Nanobody variants against a bacterial SiaC family protein

The target was a bacterial SiaC family regulatory phosphoprotein domain-containing protein: MKKLHIEPYLQTPEVNFDAETGQLLISGKVYPADAIEFFSPLIEWSKEYITNPADKTELICEIEYLNSASQKQLVELLLVFKSLYDEKKSFVVRWKYEEGDDDILSVGELVEHELEIPFEYEEVTF

The starting binder was a 126-residue nanobody: EVQLVESGGGLVQAGGSLRLFCAASGFTSSRGISAWLRQAPGKRREWVADILLHGVAWYADSVKDRFTISRDNAKNTVSLQMNSLKPEDTAIYFCARKKIHNPGEVVETGEGVWYWGQGTQVTVSS

Predicted starting complex, target first:
């Protein structure tokens, strides 16, 4: 399965999904003009990935900013991986946010609780 | 050294009320999901309630409408108000806080890592 790579821009994050390692990265500012359009290739790639996943899957979310439309799409993406977790495959979300950014932390906490998917939290400096 | 210390337990008659407190020390912030769990004699530890950073809370069905979890982020404390207590609420009550990793820390995989208190006994007599 080919890697999915998207270059970072002012309003959109870097995306680097690697099926061989199970390391799936979304990093940066996430407020695309059309969130559905931006997340569509991530969701479609992920639907194929979960049919033959790596032994351990880590979705690394290094979130500088996340608008409400993108939050909804991120939930849609995470629902794809909930099936992986429900099948007892190794899956974790690594939620990385800037120290002191309680709003981004709270988004992660809310999503973890609503979806019942394991999150690990890390404070970082951007 | 981080510590969670529960207090406020004791003996109370059925129908009575207690308020439990969880004081956190050694933490650099009040961040992270906070929870109360309990363990009755001869039973597994069970989830009672949890509360997110911004005050959104969830409860086990067995305690809903009787118990209220609250947090005071400025004081780094979490409390559990327990009303209309029943003999089946008799248990050791533990507070817990979800770990937030610092940069460069070894990251544990799986269900995430919680800090735990030592527990406080609540006994409800009929």
């Amino acid at each position: 399965m080919k890697k999915l790579h998207i270059e970072p821009y002012l309003q959109t994050p870097e995306v680097n999904f690697d099926a061989e390692t199970g390391q799936l990265l979304i990093s940066g500012k996430v407020y695309p003009a059309d969130a559905i359009e931006f997340f569509s290739p991530l969701i479609e790639w992920s639907k194929e990935y979960i049919t033959n996943p790596a032994d351990k899957t880590e979705l690394i979310c290094e979130i500088e900013y996340l608008n409400s439309a993108s939050q909804k799409q991120l939930v849609e993406l995470l629902l794809v991986f909930k099936s992986l977790y429900d099948e007892k495959k190794s899956f974790v979300v690594r939620w990385k946010y800037e120290e002191g950014d309680d709003d981004i932390l709270s988004v992660g906490e809310l999503v973890e609780h609503e979806l019942e998917i394991p999150f690990e939290y890390e404070e970082v400096t951007f | 050294e981080v510590q969670l210390v529960e207090s406020g337990g004791g003996l109370v008659q059925a129908g009575g009320s207690l308020r439990l407190f969880c004081a956190a020390s050694g933490f650099t912030s009040s961040r992270g999901i906070s929870a109360w769990l309990r363990q009755a004699p001869g039973k597994r530890r069970e989830w009672v309630a949890d509360i997110l950073l911004h005050g959104v809370a969830w409860y086990a069905d067995s305690v809903k409408d009787r118990f209220t979890i609250s947090r005071d982020n400025a004081k780094n404390t979490v409390s559990l108000q327990m009303n209309s207590l029943k003999p089946e609420d008799t248990a050791i009550y533990f507070c817990a806080r979800k770990k937030i990793h610092n940069p460069g820390e070894v990251v544990e995989t799986g269900e995430g890592v919680w800090y735990w208190g030592q527990g406080t006994q609540v006994t409800v007599s009929s």

The site had two parts: a helical stretch of the target, from D102 to H113, and neighboring strands that included Y97 and F119 through E123. Both mixed acidic and hydrophobic side chains. The nanobody's CDR1 and CDR2 faced the helical part, while CDR3 ran along the strands.

Every structure and binding outcome here was a prediction, with no measurement behind it. Numbering is sequential along each chain, not by an antibody scheme. All mutations were in the binder, and each variant was built from and compared with the best design so far, the reference.

1. The variant with I33→F and G104→D was predicted to lose much of its affinity. In CDR1, I33 had rested against target E109, while G104 in CDR3 had only grazed target E122. No reliable pose emerged. The larger ring may have crowded the helix, or the aspartate may have been repelled by the acidic strand.

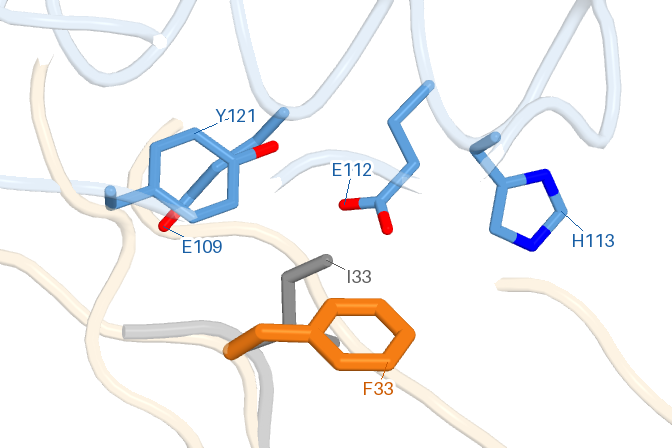
I33→F laid onto the reference pose, with the old side chain gray, the new one orange, and target E109, E112, H113 and Y121 blue. Throughout, dashed lines are the polar contacts of just the one model drawn; the description keeps to bonds found in a majority of the models.

2. E108→K likely disfavored complex formation, according to the model. This CDR3 glutamate had only brushed target R94 and E120, yet the variant could not be placed with confidence. Such marginal contacts, with charges of both signs, did not explain the loss.

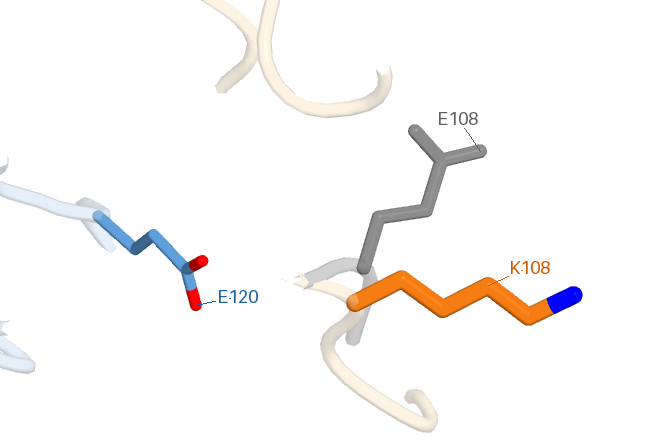
E108→K beside target E120.

3. Predicted affinity after I100→N and P103→S stood far below that of the reference. In CDR3, I100 had nestled among target Y97, L105, Y121 and E123, where helix met strands, and P103 had leaned on that same E123. The binding mode became uncertain, plausibly because two polar side chains were poor substitutes for nonpolar packing.

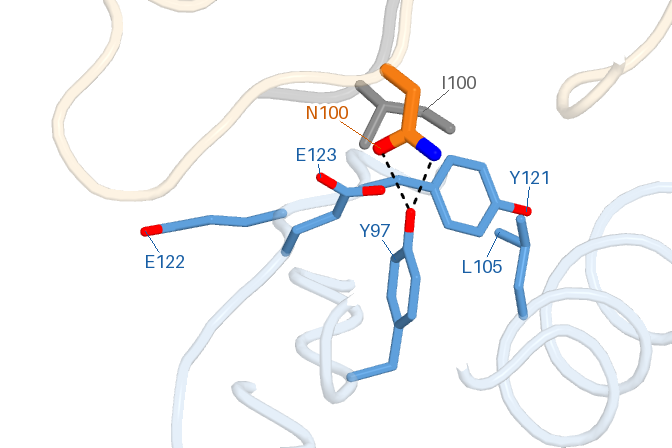
I100→N among target Y97, L105, Y121 and E123.

4. Per the model, binding after L53→K and G112→R moved sharply downward. In CDR2, L53 had lain against target D102 and L105, its backbone hydrogen-bonded to target E109; G112 in CDR3 had scarcely reached target E120. No convincing complex remained. Added positive charge evidently did not suffice on this acidic surface, perhaps because leucine's packing mattered more.

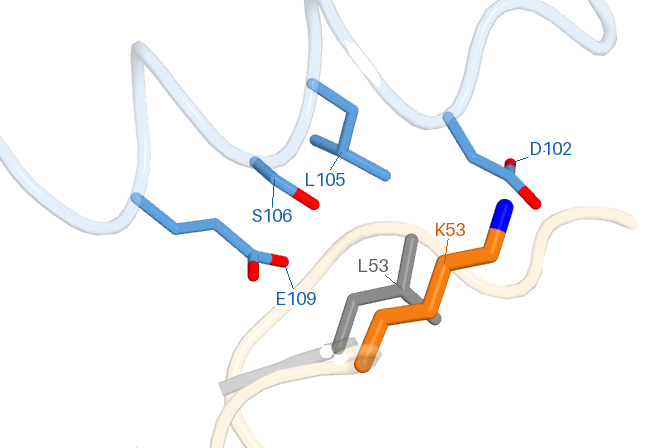
L53→K laid onto the reference pose, near target D102, L105, S106 and E109.

5. In our computational screen, G32→N with I33→L was predicted to weaken binding. Both CDR1 positions had faced target E109, the glycine glancingly and the isoleucine closely. With the new pose unresolved, either lost glycine flexibility or leucine's different branching could have been responsible.

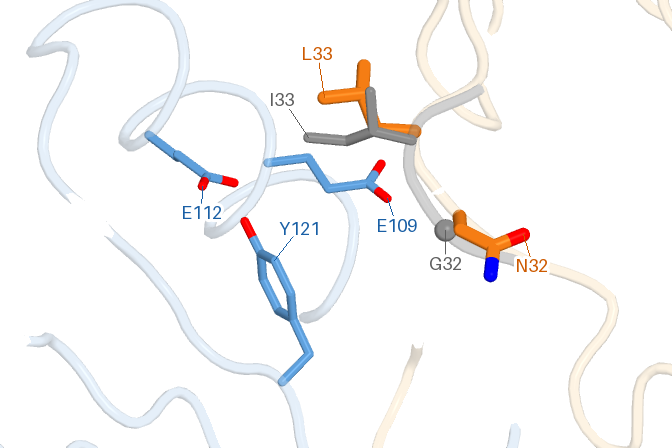
G32→N and I33→L near target E109, E112 and Y121.

6. The D50→S variant looked, in the model, like neither a better nor a worse binder than the reference. D50 in CDR2 had hydrogen-bonded to target H113, which the shorter serine hardly reached. That bond therefore seemed dispensable, although the serine was not carried forward.

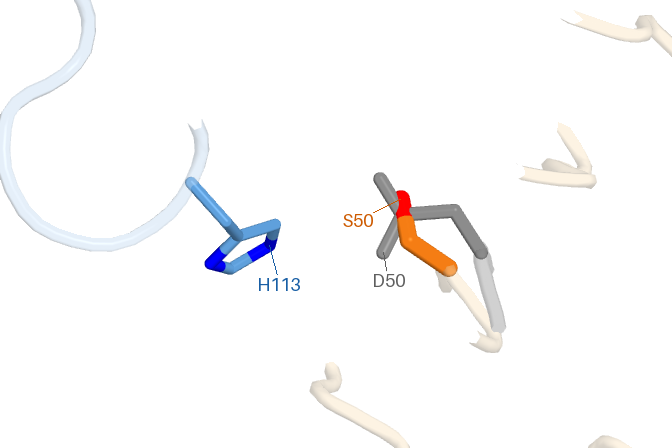
D50→S beside target H113.

7. The variant with I100→V and G104→Y was expected to lose substantial affinity. Its placement was unreliable. Valine may have underfilled the space I100 had occupied among target Y97, L105, Y121 and E123, or tyrosine may have been too bulky where G104 had skimmed target E122.

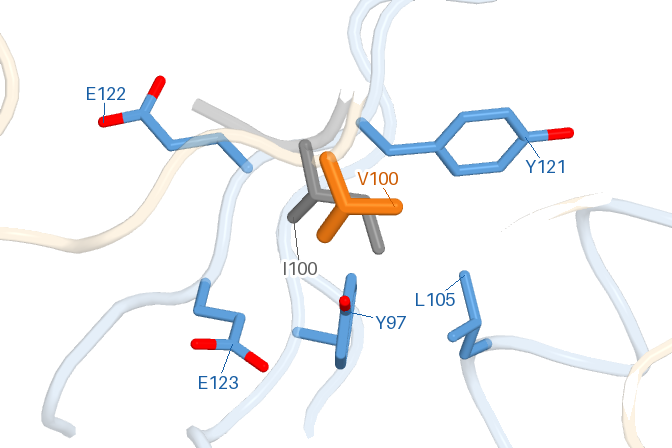
I100→V among target Y97, L105, Y121 and E123.

8. R31→Y was predicted to disfavor complex formation. R31 in CDR1 had formed a salt bridge with target D102 and packed against target L105. The variant had no dependable pose. Tyrosine could offer packing but no positive charge, so the missing salt bridge was a reasonable suspect.

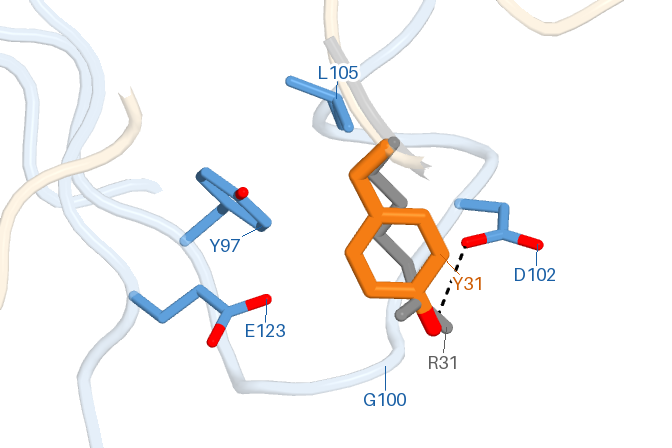
R31→Y near target Y97, D102 and L105.

9. Computed affinity after H101→Y stood above that of the reference. This CDR3 residue kept its backbone hydrogen bonds to the backbone of target Y121 and E123, while its side-chain packing extended from target E122 to include E120. The larger ring apparently covered more of the strand without disturbing the pairing. This variant became the reference.

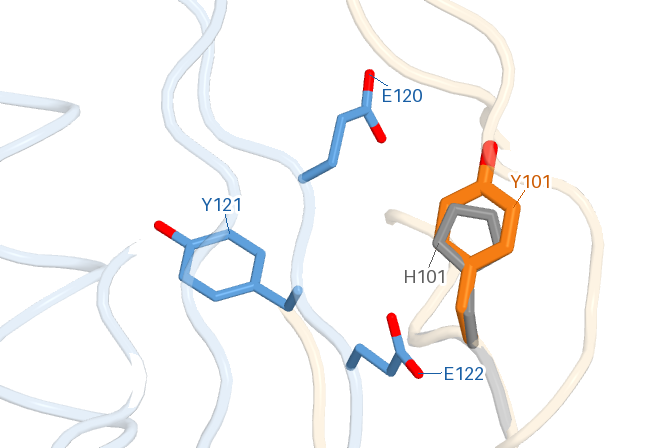
H101→Y alongside target E120, Y121 and E122.

10. Per the model, binding after P103→L moved downward. The proline had sat against target E123, whereas leucine only brushed target E122 and E123. Proline's ring may have supplied both a closer fit and a useful restraint on CDR3.

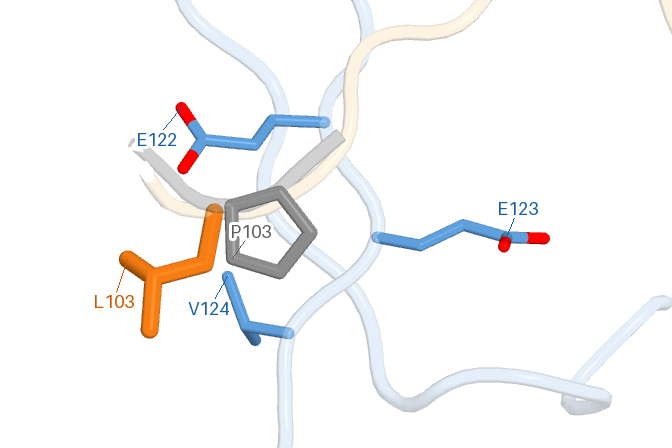
P103→L near target E122, E123 and V124.

11. In our screen, D50→Y with W58→V was predicted to weaken binding greatly. In CDR2, D50 had hydrogen-bonded to target H113, and W58 had covered target L110 and H113. No trustworthy pose resulted. Since serine had been tolerated at 50, tyrosine's bulk or the loss of tryptophan's surface seemed likelier causes than the missing bond.

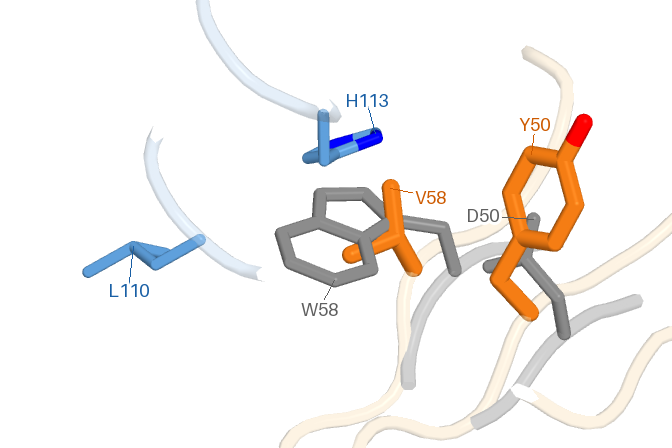
D50→Y and W58→V facing target L110 and H113.

12. The variant with H54→I and W58→K looked like a better binder in the model. In CDR2, position 54 traded contact with target S106 for hydrophobic packing against target L110. K58 gave up tryptophan's contact with that leucine but still lay against target H113, hydrogen-bonded to its backbone, and formed a salt bridge with target E116. Binder L52 also gained contact with target H113. Isoleucine may have taken over the nonpolar role while lysine added polar bonds, though neither was tested alone. Both entered the reference, joining Y101.

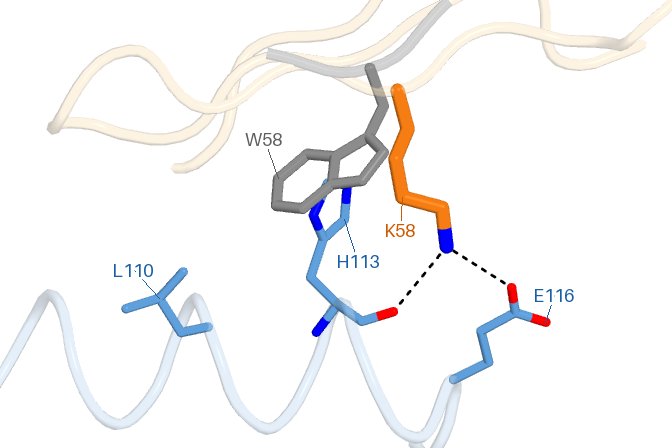
W58→K with target L110, H113 and E116.

13. The G32→D variant was predicted to lose a great deal of affinity. Glycine had grazed target E109; aspartate found no lasting partner, and the pose shifted. Binder W47 now met target H113, but binder L52 lost it, and binder R31 lost target D102 and L105. Adding a side chain, especially an acidic one near an acidic helix, may have displaced CDR1.

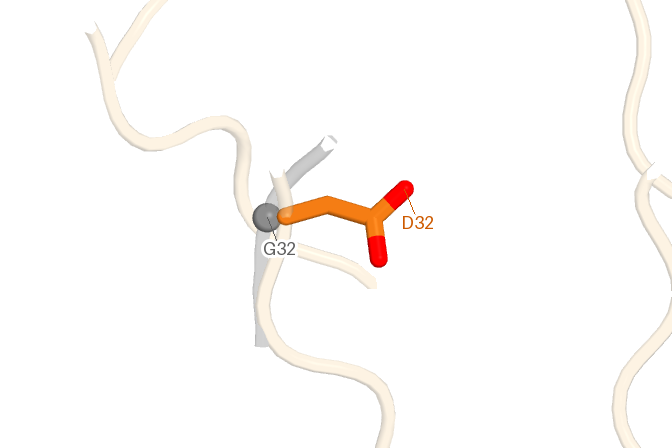
G32→D, with the old binder laid onto the new pose and no target residue close enough to draw.

14. R31→W likely disfavored complex formation strongly, by the model's estimate. Arginine had engaged target D102 and L105, and the tryptophan variant could not be confidently positioned. As with tyrosine, an aromatic ring seemed unable to replace a flexible, positively charged side chain.

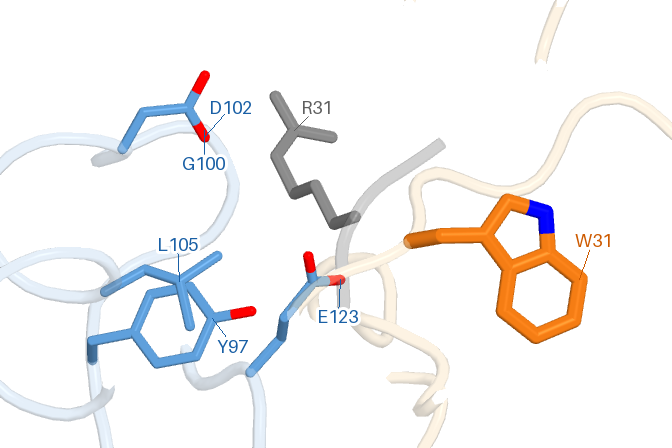
R31→W laid onto the reference pose, near target Y97, D102 and L105.

15. Predicted affinity after L52→F and A57→W stood far below that of the reference. In CDR2, L52 had fitted against target E109, L110 and H113, with A57 just reaching that histidine. The new arrangement was uncertain, but either enlargement could have held the loop away from the helix.

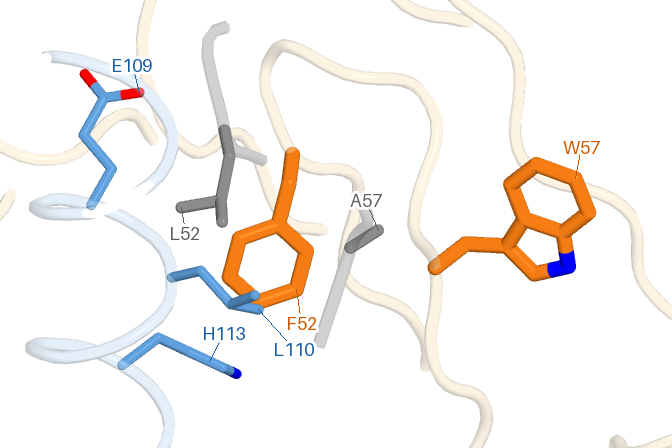
L52→F and A57→W facing target E109, L110 and H113.

16. Per the model, binding after D50→T and V107→Y moved steeply downward. In CDR3, Y107 exchanged valine's contact with target E120 for packing against target R94 and E122, plus a hydrogen bond to the latter. Other gains included a salt bridge from binder R31 to target E123. However, T50 lost hold of target H113, and binder K58 lost its hydrogen bond and salt bridge. Because serine had been tolerated at 50, threonine's branching may have disturbed this patch, outweighing the gains.

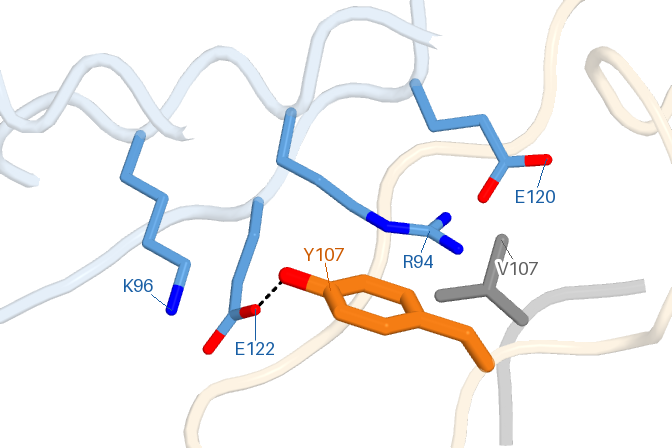
V107→Y near target R94, K96, E120 and E122.

17. In our screen, N102→K with V107→Y was predicted to strengthen binding. In CDR3, N102 had only skirted target E122 and E123, whereas K102 formed a salt bridge with the latter. Y107 again left target E120 to pack against target R94 and hydrogen-bond to target E122. Binder Y101 gained a hydrogen bond to target E120 and renewed its packing along that strand. Y107's presence here cast further suspicion on T50 in the previous variant, without establishing its own benefit. Both mutations were kept.

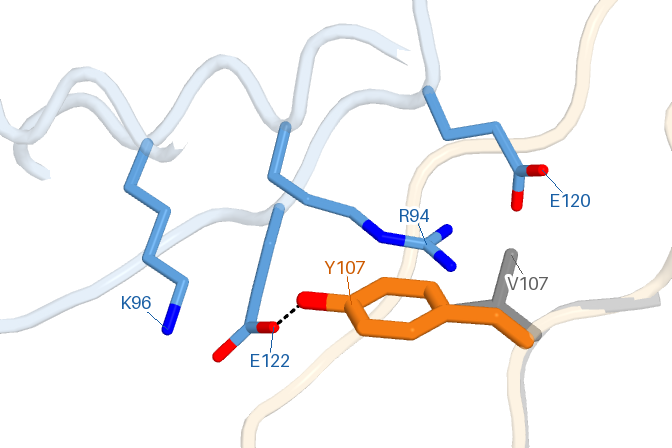
V107→Y with target R94, K96, E120 and E122.

That variant was the best overall, predicted to bind far better than the start through a confidently modelled interface. It carried H54→I, W58→K, H101→Y, N102→K and V107→Y: EVQLVESGGGLVQAGGSLRLFCAASGFTSSRGISAWLRQAPGKRREWVADILLIGVAKYADSVKDRFTISRDNAKNTVSLQMNSLKPEDTAIYFCARKKIYKPGEVYETGEGVWYWGQGTQVTVSS

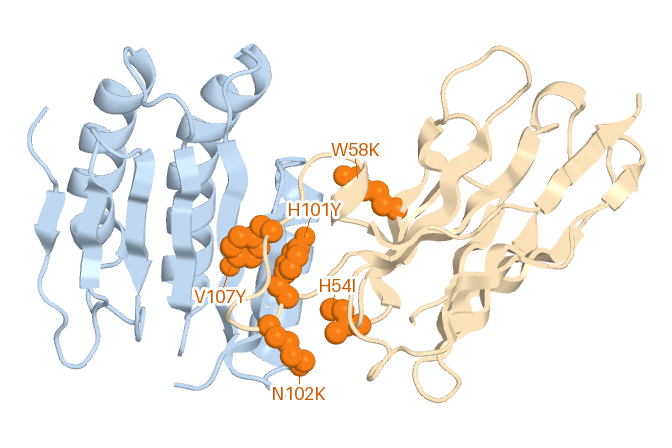
The final complex, with the target pale blue, the binder pale orange and side chains that differ from the start as orange spheres.

So what did this target want from a binder? Along the helix, the predictions favored arginine at 31 to pair with target D102, and aliphatic side chains at 33, 52, 53 and 54 to cover the surface through target L110. Lysine at 58, introduced together with I54, reached target H113 and E116.

Along the strands, they favored isoleucine at 100 against target Y97 and Y121, tyrosine at 101 with its backbone pairing intact, and proline at 103. Binder K102 and Y107 were favored as a pair. Binder K98, never varied, linked target E112 to the backbone of target F119.

The predictions argued against aromatics at 31, aspartate in place of G32, leucine at 103 and lysine at 108. Less directly, since those mutations came in pairs, they discouraged bulky or branched residues at 50, aromatics at 33 or 52, lysine at 53, and smaller or polar residues at 100. Overall, they favored preserving the close nonpolar fit and adding positive charge where it could reach a specific acidic partner.